A lone tryptophan stood out in this site on the leucyl/phenylalanyl-tRNA--protein transferase (aat) of Deinococcus radiodurans, following a run of charged loop residues. The binder was an antibody Fv. All structures and changes in binding described here were computed, and none was measured.

Target sequence: MLAHMPAARTFLQHPDPLTREIAEGYAGGSFLMDNGDGLRWYGVPGRALVPLTEDAGLHVARRMRRELKHFRPSVDLAFDEVIAGCRGHLPGSPERDGEWISDELVEIYQHLHTTGLAHSFEVWQGDELAGGVLGLALGGAFIAESKFHRLTNGSKAALIHLAEHLDRQGFALLDAQIQNPHLATLGVYEVTDKEYRRLLRRALALDVEL

Starting design: VH: QVQLQESGPGLVKPSQTLSLTCSFSGFSLSTEGVGVGWIRQPSGKGLEWLANIYMEDNKSYNPSLKSRLTISKDTSKNQVSLKITSVTAADTAVYFCARDLQYSFRGDPEFDYWGQGTLVTVSS VL: DIQMTQSTSSLSASVGDRVTITCRASQGISNYLSWYQQKPGKAVKLLIYSASKLQSGVPSRFSGSGSGTDYTLTISSLQQEDFATYFCQQYYKWPVTFGQGTKLEIK

Modelled complex:
């Protein structure tokens, strides 16, 4: 087993140029999308953050708390299936017109998975992949890129289980990028871009693993 | 075919509670990430988002109006209801309901199907 | 909240004209912008989302462009059925907000 460098520095100084470039972009507060006009870096003036605990503001309704017991979490067991689910390509997943995860970006995520920057977080009911989150782990920051469900509540369960897992692992930041009315129901909140970059710098200094 | 239709009282007196119903077909609120929202348009003015509701009674309100708004649903009837308390002339508007899609963190179209709207007038 | 401004409230044009309608945000919104078409007594229609992505079933004469704070909806060759009110909406920062609309009228 090779000794790990501090997680963020491992990727910011990674010998693979693509991994280093992507890590630098995310460490600077940008994120990648392909909105039909090629791969581009984006930023937002109000960054959406998921509270890691109920005490910090994560809202888990009583019915959802009961449903969570039916979903078993895992890390990196079904990376390619999670990407496919996020693109709307799995049976039972909603079709997603205008999906920003292009074929090029799939190849990038697959590559980043081999270098340890990109990860999948899964939830299961029995043998069924019920939902998941695709993201990047950079120091104590998890940048949640996309999510999907195949079974009812699978996406919400994946996000809630992920937040709890990140808290247990000592992460400081779960980044959902853009606020919306549905995320707001879970206690997702916005910070200014300036505050986001401050929080990100602190999270990147942490030596934690997913 | 996705369709939505608003119904309301037409006329409401000041200080009363305005109640609206959205009936829809071609989709269900039993699908995760699918919701219904309410948007209003005062005469000659812009649109104002009011509230959204999703599958498990997940609700989101415009902060400027939150104390006066209540959104609810009846999934078995494919209906969503909105109540606005203590109405004034400022609440006179055409009220729309619309479907909202929030499957992921980003990249989903918002308010892709709307109803035709229902006029509500607040007058003595 | 992000304010959305459509500086032109009414615009006159003839069938066959190329028409542009503008929308300005009070701060950058990184292409998280939709365009809607509203006709009296009819359901509002989503035309464009993500600033430039055409909604399914919308004619190709409609297009969107822009970046930062400045966005446009273009109708390349105006048809009789295109006389309507058009409004933009940002979904970059919660809560979502709308422009006040531009009414496209027959000349």
């Amino acid at each position: 087993m090779l000794a790990h460098m501090p997680a963020a520095r491992t990727f910011l100084q990674h010998p693979d140029p693509l991994t280093r470039e992507i890590a630098e972009g995310y460490a600077g507060g940008s994120f990648l999308m392909d909105n039909g006009d090629g791969l581009r870096w984006y930023g937002v003036p109000g960054r959406a953050l998921v509270p890691l605990t109920e005490d910090a503001g994560l809202h888990v309704a009583r019915r959802m708390r009961r449903e969570l017991k039916h979903f078993r979490p895992s890390v990196d067991l079904a990376f390619d299936e999670v990407i496919a689910g996020c693109r709307g390509h799995l049976p039972g997943s909603p079709e997603r017109d205008g999906e920003w995860i292009s074929d090029e970006l799939v190849e990038i995520y697959q590559h980043l998975h081999t270098t340890g920057l990109a990860h999948s977080f899964e939830v299961w009911q029995g043998d069924e992949l019920a939902g998941g989150v695709l993201g990047l782990a950079l120091g104590g920051a998890f940048i949640a890129e996309s999510k999907f469900h195949r079974l009812t509540n699978g996406s919400k369960a994946a996000l809630i289980h992920l937040a709890e897992h990140l808290d247990r692992q000592g992460f400081a930041l779960l980044d959902a990028q853009i606020q919306n009315p549905h995320l707001a129901t879970l206690g997702v909140y916005e910070v200014t871009d300036k505050e986001y970059r401050r929080l990100l710098r602190r999270a990147l200094a942490l030596d934690v693993e997913l | 075919q996705v369709q939505l239709q608003e119904s309301g009282p037409g006329l409401v007196k000041p200080s009363q509670t305005l109640s609206l119903t959205c009936s829809f077909s071609g989709f269900s609120l039993s699908t995760e990430g699918v919701g219904v929202g309410w948007i209003r348009q005062p005469s000659g003015k812009g649109l104002e988002w009011l509230a959204n509701i999703y599958m498990e009674d997940n609700k989101s309100y415009n902060p400027s109006l939150k104390s006066r708004l209540t959104i609810s649903k009846d999934t078995s009837k494919n209906q969503v209801s909105l109540k606005i308390t203590s109405v004034t002339a400022a609440d006179t508007a055409v009220y729309f309901c619309a479907r909202d899609l929030q499957y992921s963190f980003r990249g989903d179209p918002e308010f892709d199907y709307w109803g035709q709207g229902t006029l509500v007038t607040v007058s003595s | 909240d992000i304010q959305m401004t459509q500086s032109t409230s009414s615009l006159s044009a003839s069938v066959g004209d190329r028409v542009t309608i503008t929308c300005r945000a009070s701060q950058g919104i990184s292409n998280y912008l939709s365009w809607y078409q509203q006709k009296p007594g009819k359901a509002v229609k989503l035309l464009i989302y993500s600033a430039s992505k055409l909604q399914s079933g919308v004619p190709s004469r409609f297009s969107g462009s822009g970046s930062g704070t400045d966005y446009t909806l273009t109708i390349s060759s105006l048809q009789q059925e295109d006389f309507a009110t058009y409004f933009c909406q940002q979904y970059y920062k919660w809560p979502v907000t709308f422009g006040q609309g531009t009414k496209l009228e027959i000349k």

Binder residues carry H: or L: for the heavy or light chain, and target residues have no prefix. Numbering is sequential along each chain.

At the start, CDR-H3 placed H:Arg106 against that tryptophan, Trp100, and in a salt bridge with Glu145. Next to it, H:Phe105 nestled among Ala144, Leu159, Ala176 and Leu183. CDR-H2 and CDR-L3 converged on Pro181.

## Variant 1: H:Met55

Mutating H:methionine 55 to tryptophan made the modelled interaction stronger. The methionine, in CDR-H2, had rested against Thr152. The indole, offering both a broad face and an NH donor, lay against His182 and hydrogen-bonded to Asn153. Neighbouring H:Glu56 also gained a salt bridge with Lys156 and a hydrogen bond to His182, so part of the benefit may have been indirect. This became the working design.

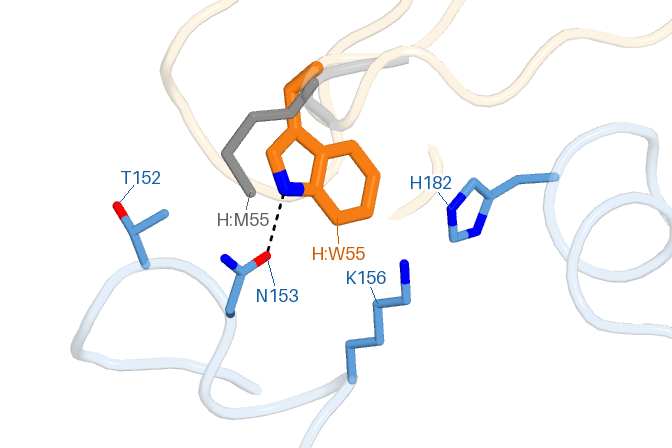
H:methionine 55 to tryptophan, with the old side chain gray, the new one orange, and target residues Thr152, Asn153, Lys156 and His182 blue. Only one of the repeated predictions is pictured each time, with dashes for its possible hydrogen bonds; the description keeps to bonds found in a majority of the models.

## Variant 2: H:Asn52 and L:Lys53

H:asparagine 52 to isoleucine, together with L:lysine 53 to glutamine, scored about level with the working design, which was retained. In CDR-H2, isoleucine leaned on Pro181, which asparagine had only grazed. In CDR-L2, glutamine traded the lysine's contacts with Asn35 and Gly98 for Gly36. Elsewhere, L:Asn31 gained a hydrogen bond to Asp37 while L:Lys93 lost its salt bridge with Glu190, so gains and losses may have cancelled.

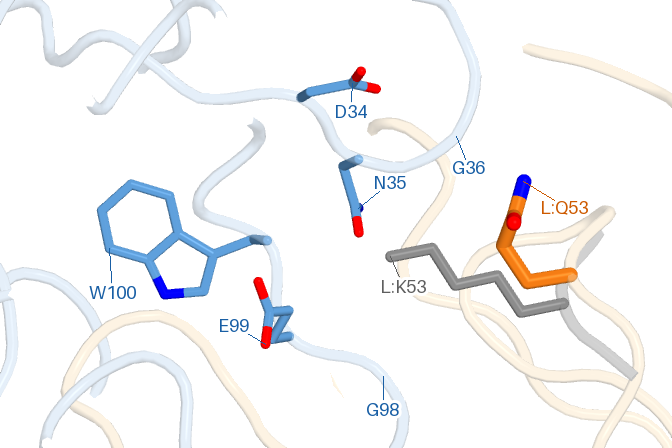
L:lysine 53 to glutamine, near target residues Asn35, Gly36 and Gly98.

## Variant 3: H:Ser104 and H:Arg106

The pairing of H:serine 104 to alanine with H:arginine 106 to serine was predicted to bind far worse and was dropped. The original serine had hydrogen-bonded to Ser146 and the Lys147 backbone. The arginine had paired with Glu145 and lain against Phe31, Met33, Trp100 and Gln177. Removing so much from CDR-H3 plausibly loosened it, but neither replacement could be placed reliably, and their effects could not be separated.

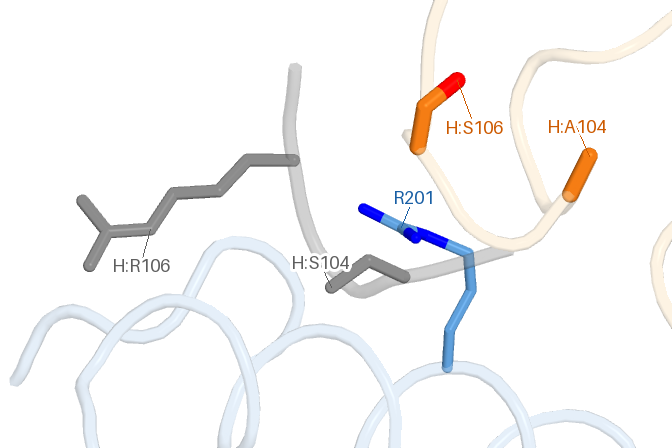
H:arginine 106 to serine and H:serine 104 to alanine, with the old binder laid onto the new pose and target residue Arg201 drawn.

## Variant 4: H:Ser104 and L:Trp94

With H:serine 104 to glutamine and L:tryptophan 94 to glutamine, the Fv was probably a poorer predicted binder, and neither mutation was kept. The longer H:Gln104 left Ser146 and Lys147 to hydrogen-bond with Arg96, Trp100 and the Gly98 backbone. In CDR-L3, L:Gln94 still met Pro181, but other light-chain contacts with Met33, Tyr42 and Gly43 disappeared. The new hydrogen bonds may have come at the cost of the light chain's fit.

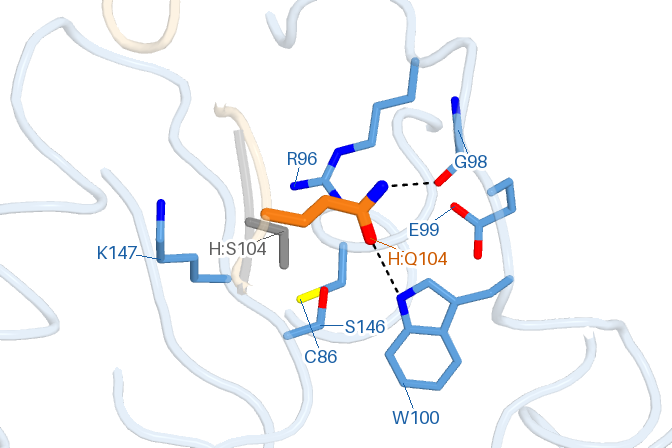
H:serine 104 to glutamine, among target residues Arg96, Gly98, Trp100, Ser146 and Lys147.

## Variant 5: H:Asn52 and H:Ser104

Combining H:asparagine 52 to tyrosine with H:serine 104 to aspartate was predicted to be advantageous, and both entered the working design. Aspartate preserved the serine's hydrogen bonds to Ser146 and the Lys147 backbone while adding a salt bridge with Arg96. A short carboxylate seemed well suited to keeping the old partners while reaching a positive charge. The tyrosine ring made fuller contact with Pro181, so this variant alone could not assign the credit.

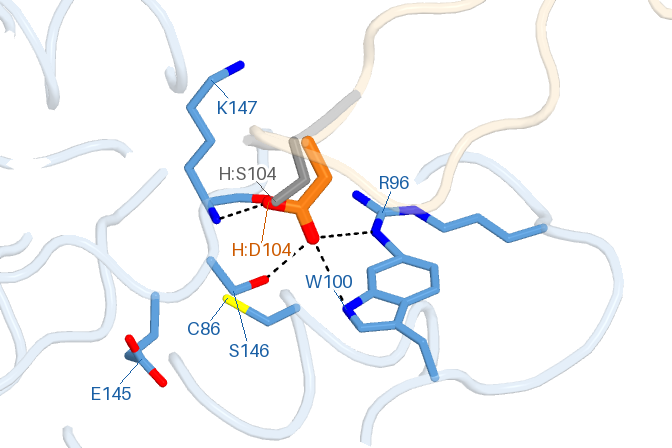
H:serine 104 to aspartate, with target residues Arg96, Trp100, Ser146 and Lys147.

## Variant 6: H:Lys59 and L:Tyr49

H:lysine 59 to asparagine plus L:tyrosine 49 to serine scored below the working design and was set aside. The CDR-H2 position only brushed Thr185 with either side chain. The framework tyrosine had covered Asp97 and hydrogen-bonded to the Gly98 backbone, whereas serine offered just a hydrogen bond to Asp97. H:Arg106 also lost its salt bridge with Glu145, which may have added to the cost.

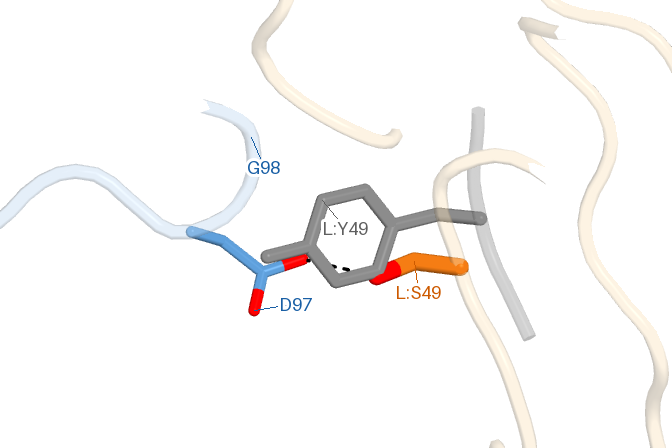
L:tyrosine 49 to serine, beside target residues Asp97 and Gly98.

## Variant 7: H:Asn58 and H:Asp108

H:asparagine 58 to glutamate and H:aspartate 108 to tryptophan gave a better predicted binder, the new working design. In CDR-H2, glutamate gave up a hydrogen bond to Thr185 but stayed against it, bonded to His59 and formed a salt bridge with Lys156. In CDR-H3, tryptophan spread over Arg96 and Asp97, where aspartate had scarcely reached Arg96. Charge pairing, added buried surface or both could have been responsible.

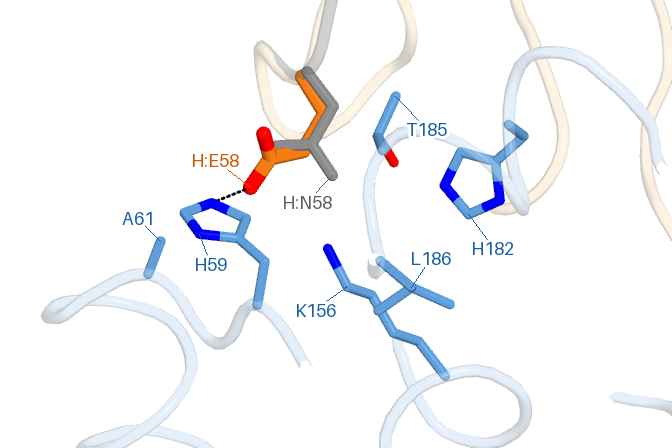
H:asparagine 58 to glutamate, with target residues His59, Lys156 and Thr185.

## Variant 8: H:Tyr52

On its own, H:tyrosine 52 to valine was predicted to be tolerated, scoring about the same, and the working design kept tyrosine. Valine lost Pro181 and found no lasting partner. H:Glu58 lost its salt bridge, while L:Asn31 gained hydrogen bonds to Asn35. The ring thus looked dispensable, which pointed to H:Asp104 as the likelier source of the gain in variant 5.

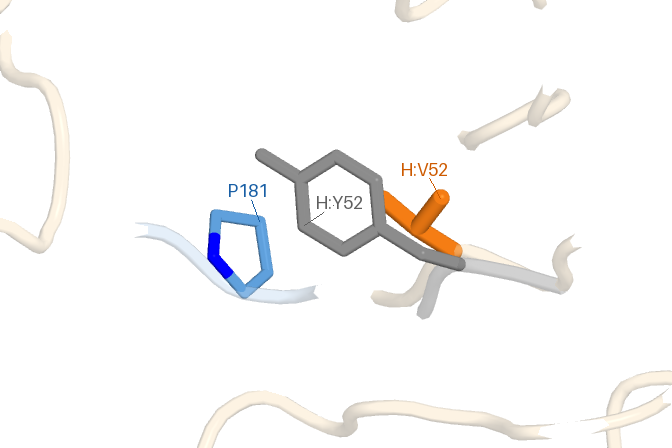
H:tyrosine 52 to valine, next to target residue Pro181.

## Variant 9: H:Tyr103

After H:tyrosine 103 to arginine, the modelled interaction became far weaker, and the mutation was discarded. This CDR-H3 tyrosine had fitted against Pro94, Arg96 and His149, with its backbone hydrogen-bonded to Lys147. The arginine's placement was too uncertain to interpret, though replacing a ring with a positive charge near Arg96 and Lys147 could have spoiled both packing and electrostatics.

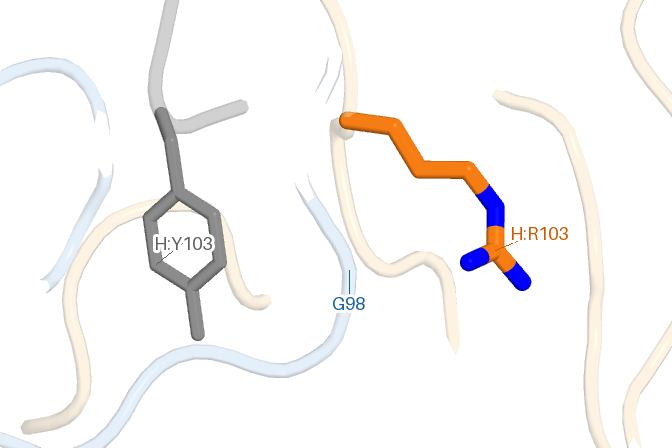
H:tyrosine 103 to arginine, with the old binder superimposed on the new pose and target residue Gly98 drawn.

## Variant 10: H:Phe105 and L:Lys93

H:phenylalanine 105 to glutamine, made alongside L:lysine 93 to tyrosine, was predicted to be severely damaging, so the working design stood. The phenylalanine had occupied the largely nonpolar pocket around Leu159 and Leu183, presumably a poor home for an amide. However, the CDR-L3 lysine had touched Pro45 and paired with Glu190, so its loss may also have mattered. The model gave no trustworthy position for either new residue.

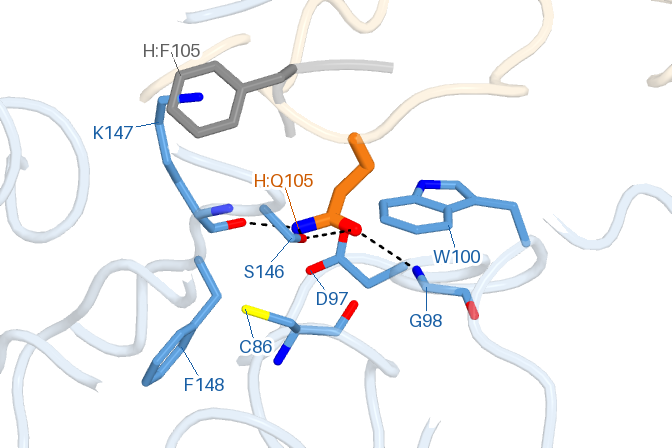
H:phenylalanine 105 to glutamine, with target residues Trp100, Ser146, Lys147 and Phe148.

## Variant 11: H:Gln102 and L:Ser50

The variant carrying H:glutamine 102 to glutamate and L:serine 50 to lysine scored above the working design and replaced it. In CDR-H3, glutamate kept the glutamine's contacts with Asn180 and His182. In CDR-L2, lysine retained the hydrogen bond to Asn35, lay along that residue and reached the Gly98 backbone, which L:Tyr49 also engaged again. The new contacts were mostly on the light chain, but the glutamate's charge could have contributed too.

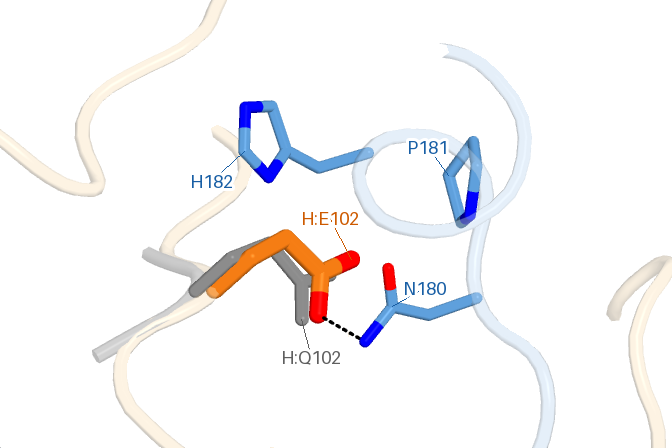
H:glutamine 102 to glutamate, beside target residues Asn180, Pro181 and His182.

## Variant 12: L:Tyr49 and L:Trp94

L:tyrosine 49 to asparagine and L:tryptophan 94 to phenylalanine produced a much poorer predicted binder, which went no further. Asparagine let go of Asp97 and Gly98. Phenylalanine touched only Pro181, whereas the indole had also spanned Gln179, Asn180 and Ala184. CDR-H2 lost contacts with His182 as well. Shrinking both aromatics apparently cost more than a new salt bridge between H:Glu102 and Lys147 could repay.

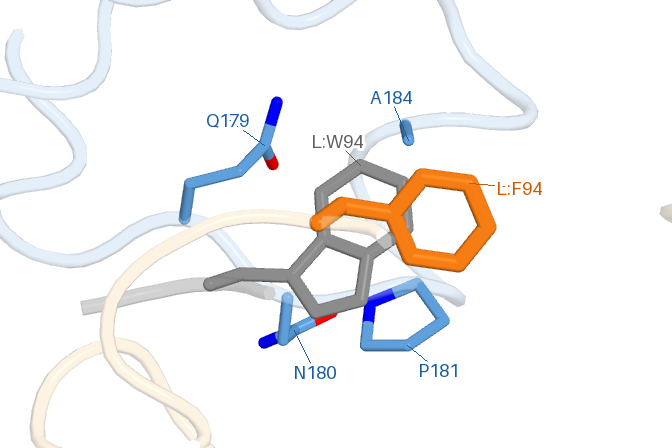
L:tryptophan 94 to phenylalanine, with target residues Gln179, Asn180, Pro181 and Ala184.

## Variant 13: H:Glu56 and H:Ser60

With H:glutamate 56 to glutamine and H:serine 60 to leucine, both in CDR-H2, the Fv was predicted to bind worse, and the pair was not adopted. Glutamine hydrogen-bonded to Asn153 and Lys156 but gave up the salt bridge with Lys156 and the bond to His182. Leucine rested on Pro181 without the serine's hydrogen bond to its backbone. Either the charge or the hydroxyl may have been worth more than the replacement contacts.

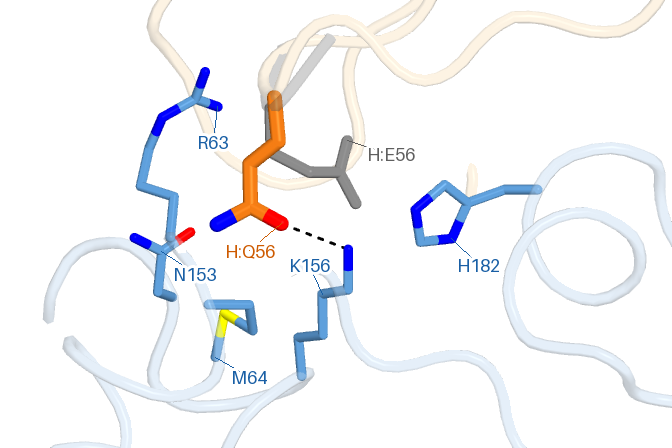
H:glutamate 56 to glutamine, among target residues Arg63, Asn153, Lys156 and His182.

## Variant 14: H:Arg106 and L:Tyr92

H:arginine 106 to histidine with L:tyrosine 92 to leucine left predicted binding about unchanged, and the working design stayed. Histidine lacked the Glu145 salt bridge but still lay against Met33 and Trp100, hydrogen-bonded to Gln177 and picked up Ile178. In CDR-L3, leucine kept Val44, Pro45 and Ile178 while losing the bond to the Gly43 backbone. The preserved packing may explain why the salt bridge could be spared here.

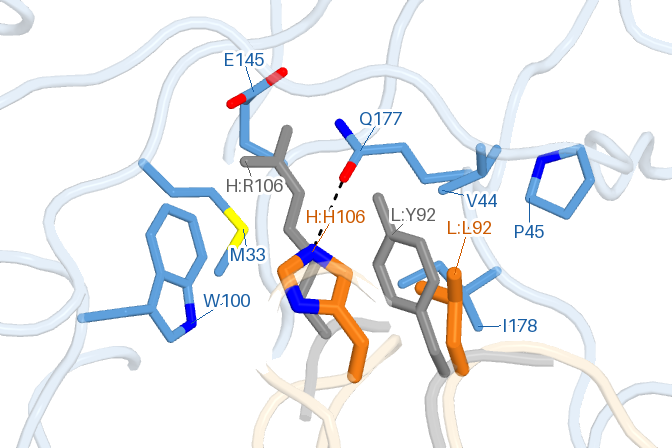
H:arginine 106 to histidine and L:tyrosine 92 to leucine, with target residues Met33, Val44, Pro45, Trp100, Glu145, Gln177 and Ile178.

## The overall best

Variant 11 ranked highest and was predicted to bind far better than the start. It carried H:Tyr52, H:Trp55, H:Glu58, H:Glu102, H:Asp104, H:Trp108 and L:Lys50.

Final design: VH: QVQLQESGPGLVKPSQTLSLTCSFSGFSLSTEGVGVGWIRQPSGKGLEWLAYIYWEDEKSYNPSLKSRLTISKDTSKNQVSLKITSVTAADTAVYFCARDLEYDFRGWPEFDYWGQGTLVTVSS VL: DIQMTQSTSSLSASVGDRVTITCRASQGISNYLSWYQQKPGKAVKLLIYKASKLQSGVPSRFSGSGSGTDYTLTISSLQQEDFATYFCQQYYKWPVTFGQGTKLEIK

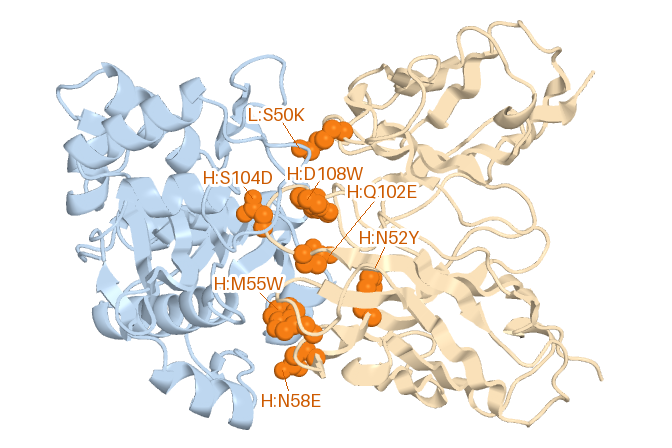
The whole final complex, with the target pale blue, the binder pale orange and side chains that differ from the start as orange spheres.

## What the target wanted

The predictions favored a CDR-H3 core with aromatic H:Tyr103 against Pro94 and His149, short, acidic H:Asp104 between Arg96 and Ser146, and hydrophobic H:Phe105 in the Leu159 pocket. Position H:106 appeared to need a side chain able to cover Met33 and Trp100 and hydrogen-bond to Gln177, as both arginine and histidine did.

Around that core, they favored H:Trp55 against His182, the only gain isolated by a single mutation. Paired mutations suggested acids at H:56 and H:58 facing Lys156, large aromatics at H:108, L:49 and L:94, and a long hydrogen-bond donor at L:50. H:Glu32 held the backbone from Asn153 to Lys156 but was never varied, while H:52 accepted quite different side chains.

The predictions argued against arginine at H:103. With the blame shared between paired mutations, they also disfavored a polar residue at H:105, a very short one at H:106, and smaller replacements for L:Tyr49 and L:Trp94.